What the surface of an OsmC-family peroxiredoxin asks of an antibody

What stands out on this patch of the target? A lysine on a strand, with three glutamates of the starting antibody gathered around it. The target is a bacterial OsmC family peroxiredoxin, and the binder is an antibody Fv, a heavy and a light variable domain. Every structure and binding outcome here is computed, and only experiments could confirm them.

Target sequence: MKRIRGVRIVEDIGVKARWSGNLKFVGETEHGSIQMDATPSVGGSGHFPTPMETLLTALAGCTGMDVISILKKMRQEVTDLNIEVIGSRAEEHPRVFTKIEVVYNFKGHNLDSEKIKHAVELSAHKYCPISNMLNNTTQVSHRVKIEKEPIITSTVVKNHKQLFSTPEATS
Starting antibody, heavy chain then light chain: VH: QVQLVQSGAELKKPGSSVKVSCKASGYNFTIHYMNWVKQAPGQGLEWIGRIDPYNGDTHYNQDFKDKATLTVDKSTNTAYMELSSLRSEDTAVYYCAREFLGPPADWGQGTLVTVSS VL: DIQMTQSPSTLSASVGDRVTITCKASENIGSELSWYQQKPGKAPKLLIYGASKLHTGVPSRFSGSGSGTDFTLTISSLQPDDFATYYCGQELILPETFGQGTKVEVK

Co-folded model of the target and the binder:
Amino acid sequence: MKRIRGVRIVEDIGVKARWSGNLKFVGETEHGSIQMDATPSVGGSGHFPTPMETLLTALAGCTGMDVISILKKMRQEVTDLNIEVIGSRAEEHPRVFTKIEVVYNFKGHNLDSEKIKHAVELSAHKYCPISNMLNNTTQVSHRVKIEKEPIITSTVVKNHKQLFSTPEATS
Amino acid sequence: QVQLVQSGAELKKPGSSVKVSCKASGYNFTIHYMNWVKQAPGQGLEWIGRIDPYNGDTHYNQDFKDKATLTVDKSTNTAYMELSSLRSEDTAVYYCAREFLGPPADWGQGTLVTVSS
Amino acid sequence: DIQMTQSPSTLSASVGDRVTITCKASENIGSELSWYQQKPGKAPKLLIYGASKLHTGVPSRFSGSGSGTDFTLTISSLQPDDFATYYCGQELILPETFGQGTKVEVK
């Protein structure tokens, strides 16, 4: 949101999708490009995400940015976050998503499960614009999984300024 | 359509190691966690750990941290679990299970590992 | 680690009975609970996830309820195919943990 002379001005967001032959499209944005195609079963290459997969990925990114920001403010030391998004489609055309499940896999030190769940609820119901747009026509639900990392006892790793430090974990 | 096919039964001596394979098909191997679960004879289920096939990241149950090692081979869509320093209490059926919508949802047929002298 | 306690350990029932199995978590797990069915020599089969959501292909006679620490699996009218061992499991906080199992057997 931008201010000029104390007045809030809402700017439009735009992209251009360029047809690149067959069923391939390249979306150009101010900050990069996104390649899309169809599956081989309908004549696409199968080498790029479909539009439906791209929509689910955008949802994951949107809510992911929210929860990371909120959890930083809650002083939660999150070291990794992976988000799985699963959409169920209607049988009838246009075969919209009728249900979307979002599963958050959090990893970090001394994580408080109630704060994690609260941050997810804030994103889902208040802050994530993609989730809120989709909720008008689709049941979007959220699930949480928490992996608590052991506290590293080595003095080499202690630095209070590095709230998002990732320990080197190997299996 | 999702199918997890595990390697065959193993008979091992104490102190040796074993590597169980789990070949996945019918889905994109790299985007779903693979879990491993132990079931000792006549006993319940015990979670060993899981691996992210995308980058190889693992989380182990603390009880198995020094026992099990989880790996993947993305080129063959295969997950592996290696058990080291085998003891009689390691005798069990071991399952791989693909995580879906939170829980381990699709399970392999199981691999019996028997440890005896 | 979160402890999961099932009741009863064994249950004798007849075809047509309403069967109820309970699962208690040692901590609040919200709705991050699943139910599994296992028959001898077979892998577990997921029935319910998210405490109450029916997994694809599972008959509607199975239902799950509860949140927080107390959860219930209900079979509304027991069928011959339902004689098995049932497990609950929590997946909110790793390591995942399972109940000890409930064997449902022929009366």
């Amino acid at each position: 949101m931008k201010r000029i002379r104390g007045v809030r001005i809402v700017e439009d967001i735009g992209v251009k999708a360029r047809w690149s032959g067959n069923l391939k499209f390249v979306g150009e944005t101010e900050h990069g490009s996104i390649q899309m195609d169809a599956t081989p079963s309908v004549g696409g290459s199968g080498h790029f995400p479909t539009p439906m997969e791209t929509l689910l990925t955008a949802l994951a990114g949107c809510t992911g940015m929210d929860v990371i920001s909120i959890l930083k403010k809650m002083r939660q030391e999150v070291t990794d976050l992976n988000i799985e998004v699963i959409g169920s489609r209607a049988e009838e055309h246009p075969r919209v998503f009728t249900k979307i499940e979002v599963v958050y896999n959090f990893k970090g030190h001394n994580l408080d499960s109630e704060k994690i769940k609260h941050a997810v609820e804030l994103s889902a119901h208040k802050y994530c614009p993609i989730s809120n747009m989709l909720n008008n026509t689709t049941q979007v639900s959220h699930r949480v999984k928490i992996e608590k990392e052991p506290i590293i006892t080595s003095t080499v790793v202690k630095n209070h300024k590095q709230l998002f430090s990732t320990p080197e974990a190997t299996s | 359509q999702v199918q997890l096919v595990q390697s065959g039964a193993e008979l091992k001596k104490p102190g040796s190691s074993v590597k169980v394979s789990c070949k996945a098909s019918g889905y994109n191997f790299t985007i779903h966690y693979m879990n491993w679960v132990k079931q000792a004879p006549g006993q319940g289920l015990e979670w060993i750990g899981r691996i992210d096939p995308y980058n190889g990241d693992t989380h182990y149950n603390q009880d198995f941290k020094d026992k099990a090692t989880l790996t993947v081979d993305k080129s063959t869509n295969t997950a592996y679990m290696e058990l080291s320093s085998l003891r009689s209490e390691d005798t069990a059926v071991y399952y791989c299970a693909r995580e879906f919508l939170g829980p381990p949802a699709d399970w392999g047929q199981g691999t019996l590992v028997t440890v005896s002298s | 680690d979160i402890q999961m306690t099932q009741s009863p350990s064994t249950l004798s029932a007849s075809v047509g009975d309403r069967v109820t199995i309970t699962c208690k978590a040692s901590e609040n797990i919200g709705s991050e609970l699943s139910w599994y069915q296992q028959k001898p020599g077979k892998a577990p089969k997921l029935l319910i996830y998210g405490a109450s959501k029916l997994h694809t292909g599972v008959p509607s006679r199975f239902s799950g309820s509860g949140s927080g620490t107390d959860f219930t699996l209900t079979i509304s009218s027991l069928q011959p195919d339902d004689f098995a061992t049932y497990y609950c499991g929590q997946e909110l906080i790793l390591p995942e943990t399972f109940g000890q199992g409930t064997k449902v057997e022929v009366k």

How are residues named? Numbers run sequentially along each chain. Binder residues carry H: or L:, for heavy or light chain; target residues carry no prefix. The central lysine is Lys145, which forms modelled salt bridges with H:Glu99 and L:Glu96 and touches L:Glu91. Around it lie more charges, positive (Lys99, Arg143, Lys148) and negative (Glu84, Glu101, Glu147), with a few greasy residues such as Ile86 and Val144 between them. Each round tests one mutation on the baseline, the best design so far.

Should H:Tyr33→Arg go into the affinity-maturation round? No; it is predicted to weaken binding, and the baseline stands. H:Tyr33, in CDR-H1, hydrogen-bonds to Asn82 and rests against Asn105. The arginine keeps the Asn105 contact but loses the bond to Asn82. A likely reason is that a flexible charged chain replaces a flat aromatic ring poorly here.

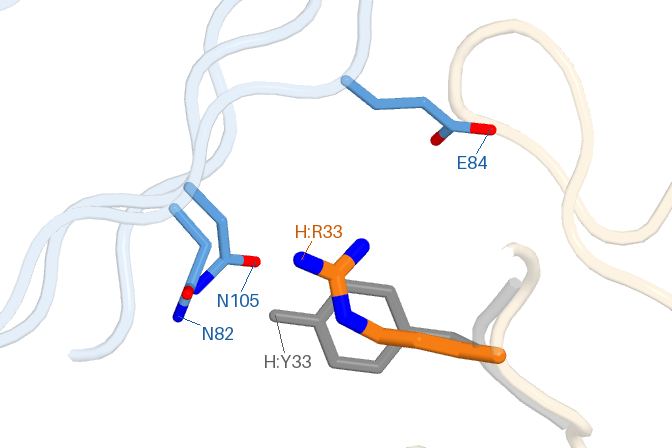
Close-up of H:Tyr33→Arg near Asn82, Glu84 and Asn105, with the old side chain gray, the new one orange and the target's residues blue. Dashes in these pictures mark polar contacts in a single prediction; the text follows the consensus of the predictions, so the two can differ.

Would H:Tyr33→His be a step backward for this binder? No, more like standing still: predicted binding is about the same, and the baseline is unchanged. Histidine also loses the bond to Asn82 and only grazes Asn105, while the neighboring H:His32 now leans on Glu84. Histidine is still an aromatic ring, which may be why it is tolerated better than arginine.

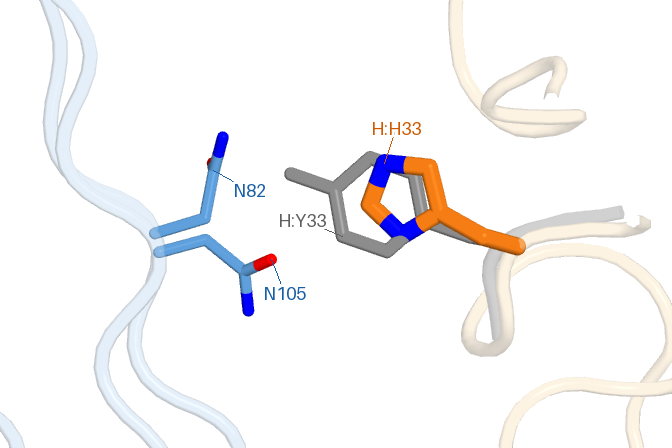
Close-up of H:Tyr33→His near the target's Asn82 and Asn105.

Would you keep the H:Tyr33→Ser variant or drop it? Drop it; predicted binding suffers badly, and the baseline stays put. The model finds no reliable placement for this variant, so its contacts can't be read. Serine is small and has no ring, so it probably cannot fill the space that tyrosine occupies beside Asn82 and Asn105.

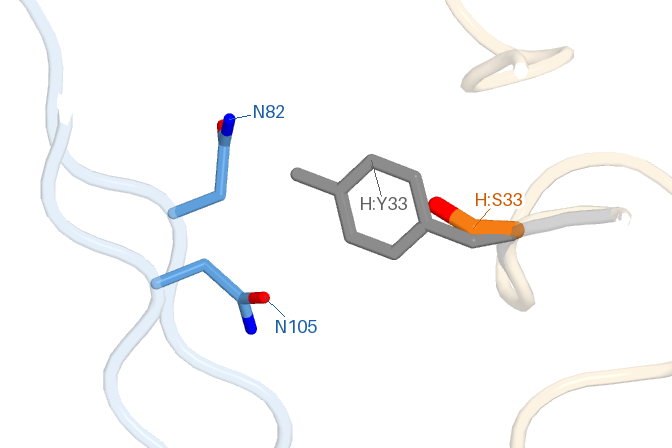
Close-up of H:Tyr33→Ser, laid onto the earlier design's pose, near Asn82 and Asn105.

Should L:Tyr49→Asp go into the affinity-maturation round? No; it is expected to undermine binding, and it is not carried forward. L:Tyr49 is a framework residue that sits lightly against Lys99, Glu101 and Arg143. Aspartate forms a salt bridge with Arg143, yet the prediction still falls. Perhaps the new charge pair does not make up for the lost bulk of the tyrosine ring.

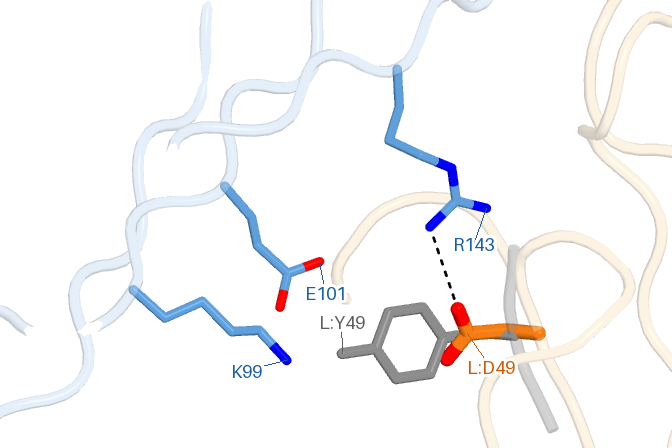
Close-up of L:Tyr49→Asp near Lys99, Glu101 and Arg143.

Would L:Glu32→Asp be a step backward for this binder? Yes, predicted binding worsens, and the baseline remains. In CDR-L1, L:Glu32 pairs with Arg143, lies against Val144 and hydrogen-bonds to that residue's backbone. Aspartate has the same charge, keeps the Arg143 salt bridge and adds one to Lys117, but it gives up its contacts with Val144. The shorter side chain is the likely problem, since the charge is unchanged.

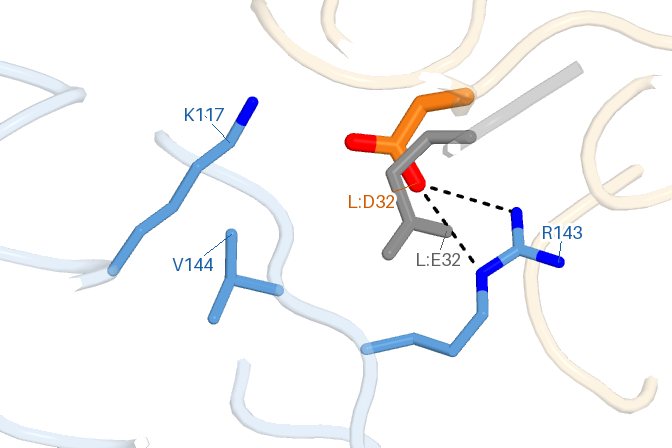
Close-up of L:Glu32→Asp near Lys117, Arg143 and Val144.

Would you keep the L:Leu92→Arg variant or drop it? Drop it; binding is predicted to suffer, and the baseline does not change. L:Leu92, in CDR-L3, covers Val144 while its backbone pairs with that of Ile146. The arginine keeps both contacts and adds hydrogen bonds to Ser113, so the contact list does not explain the loss. One possibility is that another positive charge is unwelcome near Lys117 and Lys145.

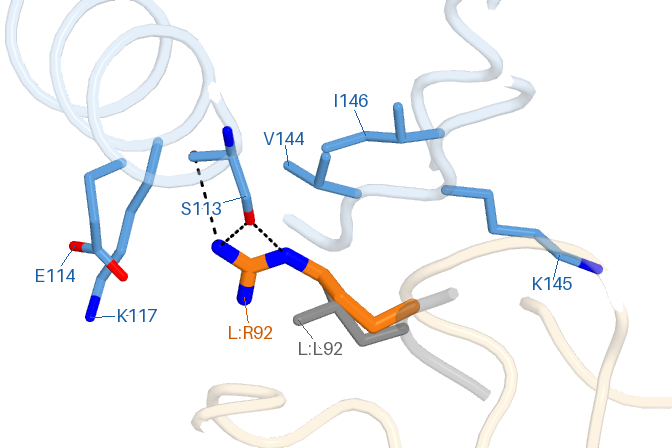
Close-up of L:Leu92→Arg near Ser113, Glu114, Lys117, Val144, Lys145 and Ile146.

Should H:Phe100→Lys go into the affinity-maturation round? Yes; it is predicted to improve binding, and it becomes part of the baseline. H:Phe100, in CDR-H3, lies against Ile86. The lysine touches Ile86 and Glu84 only lightly, and its positive charge probably suits the nearby glutamate. Other contacts shift too. The backbone of H:Leu101 now bonds to Glu84, its side chain reaches Val103, and L:Tyr49 bonds to Glu101. In exchange, L:Glu32 loses its bond to the Val144 backbone, L:Lys53 its bond to Ser141 and L:Glu91 its salt bridge with Arg143.

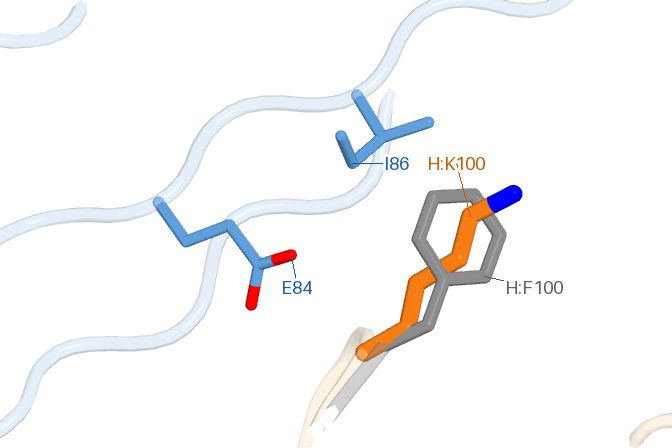
Close-up of H:Phe100→Lys near Glu84 and Ile86.

Would L:Leu94→Asn be a step backward for this binder? Yes, predicted binding worsens, and the baseline keeps its leucine. In CDR-L3, L:Leu94 covers Lys145 and Glu147 while its backbone pairs with Ile146. Asparagine keeps the backbone pairing and the Glu147 contact and gains a bond to the backbone of Lys148, but it leaves Lys145, as does L:Glu91. A smaller, polar side chain probably covers this spot less well.

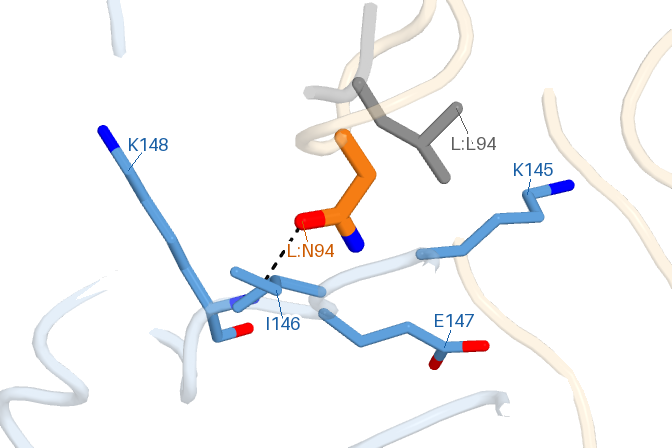
Close-up of L:Leu94→Asn near Lys145, Ile146, Glu147 and Lys148.

Would you keep the H:Asp52→Gln variant or drop it? Drop it; the predicted loss is large, and the baseline is unaltered. H:Asp52, in CDR-H2, makes only slight contact with Asn82, and glutamine makes no steady contact at all. Elsewhere, L:Glu91 even regains its salt bridge with Arg143. The contacts don't account for so large a drop. The mutation does remove a negative charge, but whether that matters is unclear.

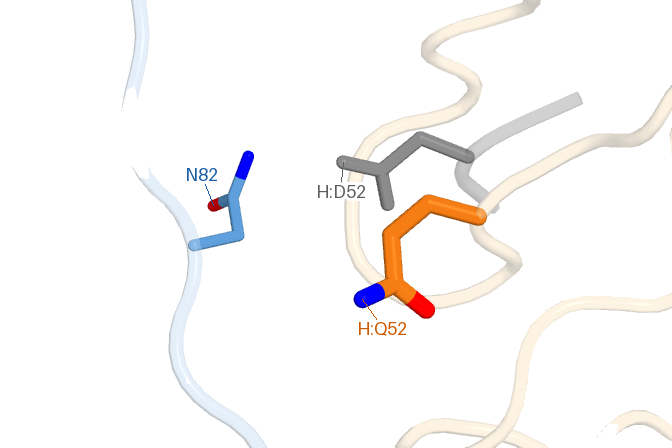
Close-up of H:Asp52→Gln near Asn82.

Should L:Tyr49→Gln go into the affinity-maturation round? No; it is predicted to damage binding severely, and the baseline keeps its tyrosine. In the current baseline L:Tyr49 hydrogen-bonds to Glu101 and lies against it. Glutamine loses both contacts and merely brushes Arg143. The salt bridge between H:Arg50 and Glu147 goes as well, while L:Asn28 gains a bond to Glu114 and L:Glu91 pairs with Arg143. As with aspartate, the missing aromatic ring is a plausible cause.

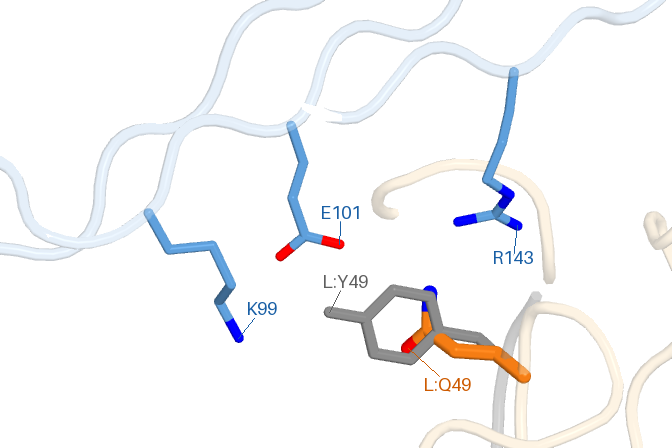
Close-up of L:Tyr49→Gln near Lys99, Glu101 and Arg143.

Would H:Leu101→Lys be a step backward for this binder? No, more like standing still: predicted binding hardly moves, and the leucine stays in the baseline. In CDR-H3, H:Leu101 touches Ile86, Glu101 and Val103, and its backbone bonds to Glu84 and Arg143. Lysine keeps the contacts with Ile86 and Glu101 and the backbone bond to Arg143, but loses the rest. L:Tyr49 also lets go of Glu101, while L:Glu32 and L:Lys53 regain bonds to the Val144 backbone and Ser141. These gains and losses may roughly cancel.

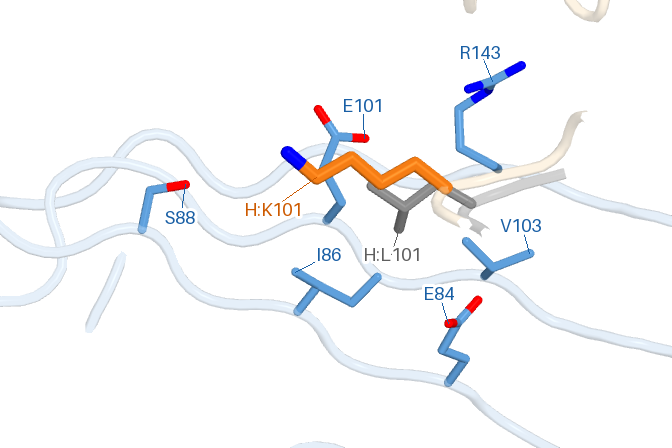
Close-up of H:Leu101→Lys near Glu84, Ile86, Ser88, Glu101, Val103 and Arg143.

Would you keep the H:His59→Asp variant or drop it? Drop it; predicted binding declines, and the baseline holds. H:His59, in CDR-H2, hydrogen-bonds to Glu147 and rests against it. Aspartate gains a salt bridge with Lys107 but sets a second negative charge beside Glu147, and H:Arg50 loses its own salt bridge there. Repulsion between the two acids is a reasonable explanation.

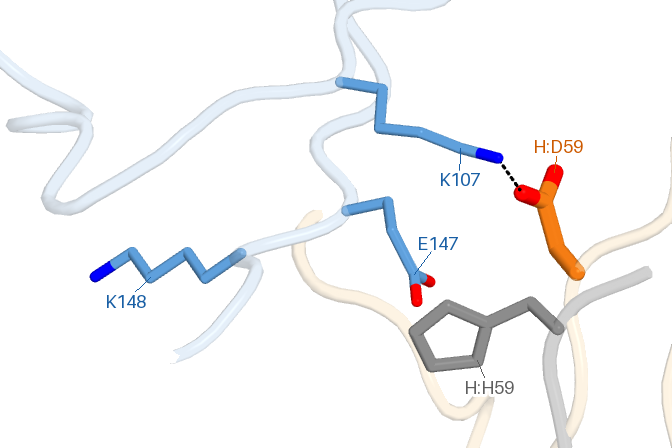
Close-up of H:His59→Asp near Lys107, Glu147 and Lys148.

Should H:Thr58→Asn go into the affinity-maturation round? Optional; predicted binding seems unaffected, and the baseline keeps threonine. This CDR-H2 residue sits at the edge of the interface, where both versions come only faintly near Glu147. With so little contact before or after, a neutral result is unsurprising.

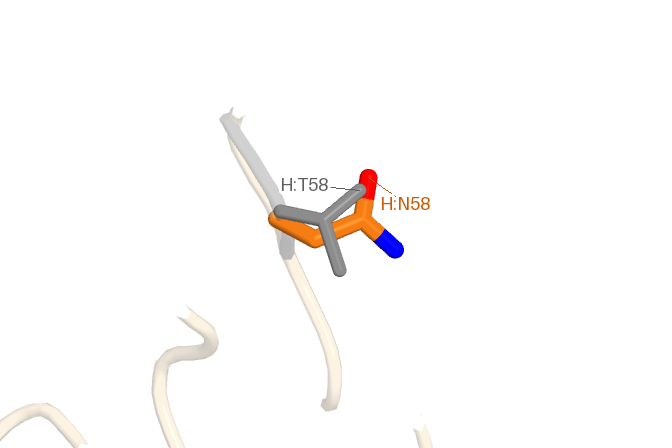
Close-up of H:Thr58→Asn, with no target residue close enough to be drawn.

Would H:Arg50→Asp be a step backward for this binder? Yes, and a large one by prediction, so the baseline keeps its arginine. In CDR-H2, H:Arg50 bonds to Asn105 and forms a salt bridge with Glu147, despite sitting near the like-charged Lys145. The aspartate variant has no dependable modelled placement, so its contacts are unknown. Reversing the charge probably turns attraction to Glu147 into repulsion.

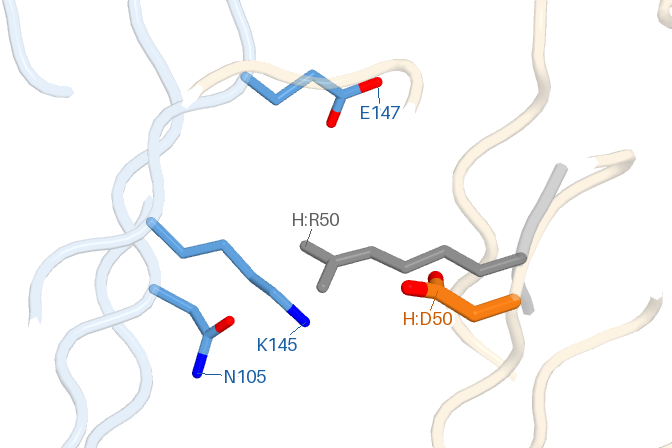
Close-up of H:Arg50→Asp near Asn105, Lys145 and Glu147.

Would you keep the H:His32→Tyr variant or drop it? Keep it; binding is predicted to improve, and the baseline now carries it alongside H:Lys100. In CDR-H1, H:His32 hydrogen-bonds to Glu84. Tyrosine gives up that bond but lies across both Glu84 and Ile86, and H:Glu99 settles more closely against Lys145. The larger aromatic ring probably covers greasy Ile86 better.

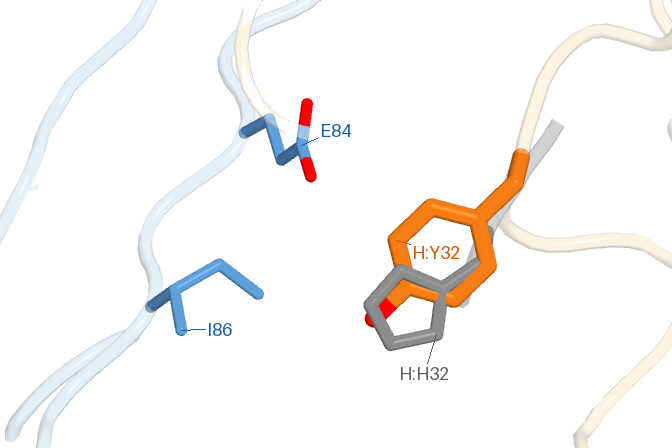
Close-up of H:His32→Tyr near Glu84 and Ile86.

Should L:Tyr49→Arg go into the affinity-maturation round? No; it is predicted to weaken binding, and the baseline is kept. Arginine forms a salt bridge with Glu101, but it also brings a positive charge close to Lys99 and Arg143. Like aspartate and glutamine, it lacks tyrosine's ring, which remains the simplest shared explanation.

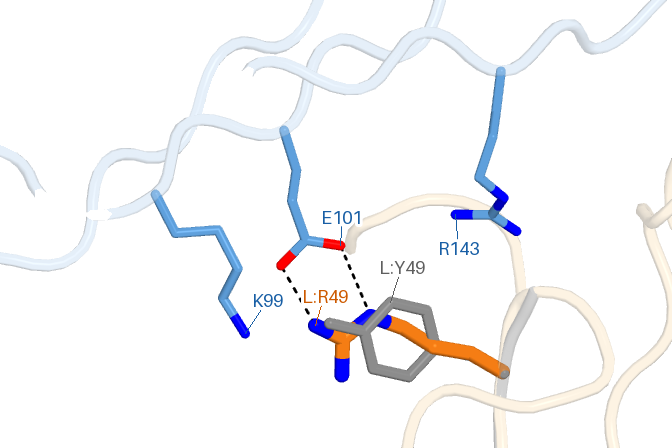
Close-up of L:Tyr49→Arg near Lys99, Glu101 and Arg143.

Would L:Ile93→Leu be a step backward for this binder? No, it leaves predicted binding about where it was, and the baseline keeps isoleucine. In CDR-L3, L:Ile93 rests against Lys148. Leucine does the same and also touches Ile146, while L:Glu32 regains its bond to the Val144 backbone. The two side chains are alike in size and greasiness, which fits the result.

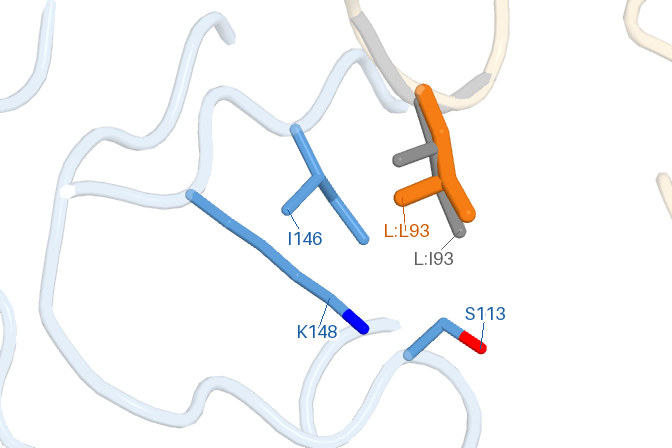
Close-up of L:Ile93→Leu near Ser113, Ile146 and Lys148.

Which design comes out best? The one carrying H:Phe100→Lys/H:His32→Tyr, predicted to bind far better than the starting antibody.

Best design, heavy chain then light chain: VH: QVQLVQSGAELKKPGSSVKVSCKASGYNFTIYYMNWVKQAPGQGLEWIGRIDPYNGDTHYNQDFKDKATLTVDKSTNTAYMELSSLRSEDTAVYYCAREKLGPPADWGQGTLVTVSS VL: DIQMTQSPSTLSASVGDRVTITCKASENIGSELSWYQQKPGKAPKLLIYGASKLHTGVPSRFSGSGSGTDFTLTISSLQPDDFATYYCGQELILPETFGQGTKVEVK

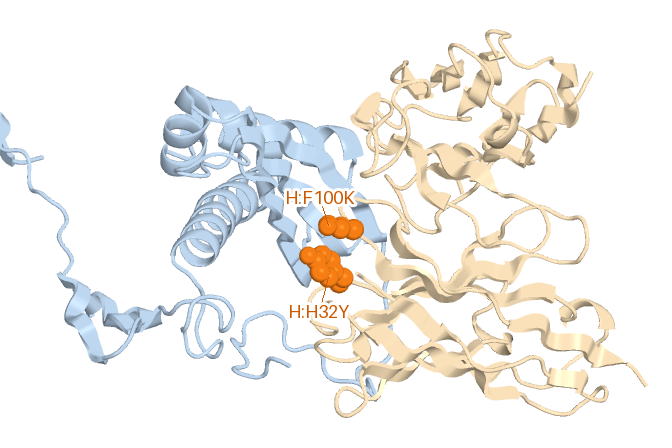
The whole final complex, with the target pale blue, the binder pale orange and the side chains that differ from the start shown as orange spheres.

What, then, does this target want from a binder? The predictions favor aromatic rings at H:33 and L:49. At H:33 histidine holds level with tyrosine while arginine and serine do not, and at L:49 none of the three replacements matches tyrosine. Near Glu84 and Ile86, they favor tyrosine at H:32 and lysine at H:100. Facing Glu147, they favor arginine at H:50 and histidine at H:59, and disfavor aspartate at either.

Around Lys145 and Arg143, the modelled contacts rely on the acids H:Glu99, L:Glu96 and L:Glu32, and at L:32 the full length of glutamate appears to matter. In CDR-L3, leucine is favored at L:92 and L:94, though each was tested against only one alternative, and L:93 accepts either isoleucine or leucine. H:Asp52 is best left alone, for reasons the contacts don't reveal. H:58 and H:101 each tolerate the one change tried.

What should be avoided? Above all, placing an acid beside Glu147, trimming the ring at H:33 or L:49, and assuming that a new salt bridge will pay for a lost fit. Aspartate at L:49, L:32 and H:59 gains one each time, and each time the prediction gets worse.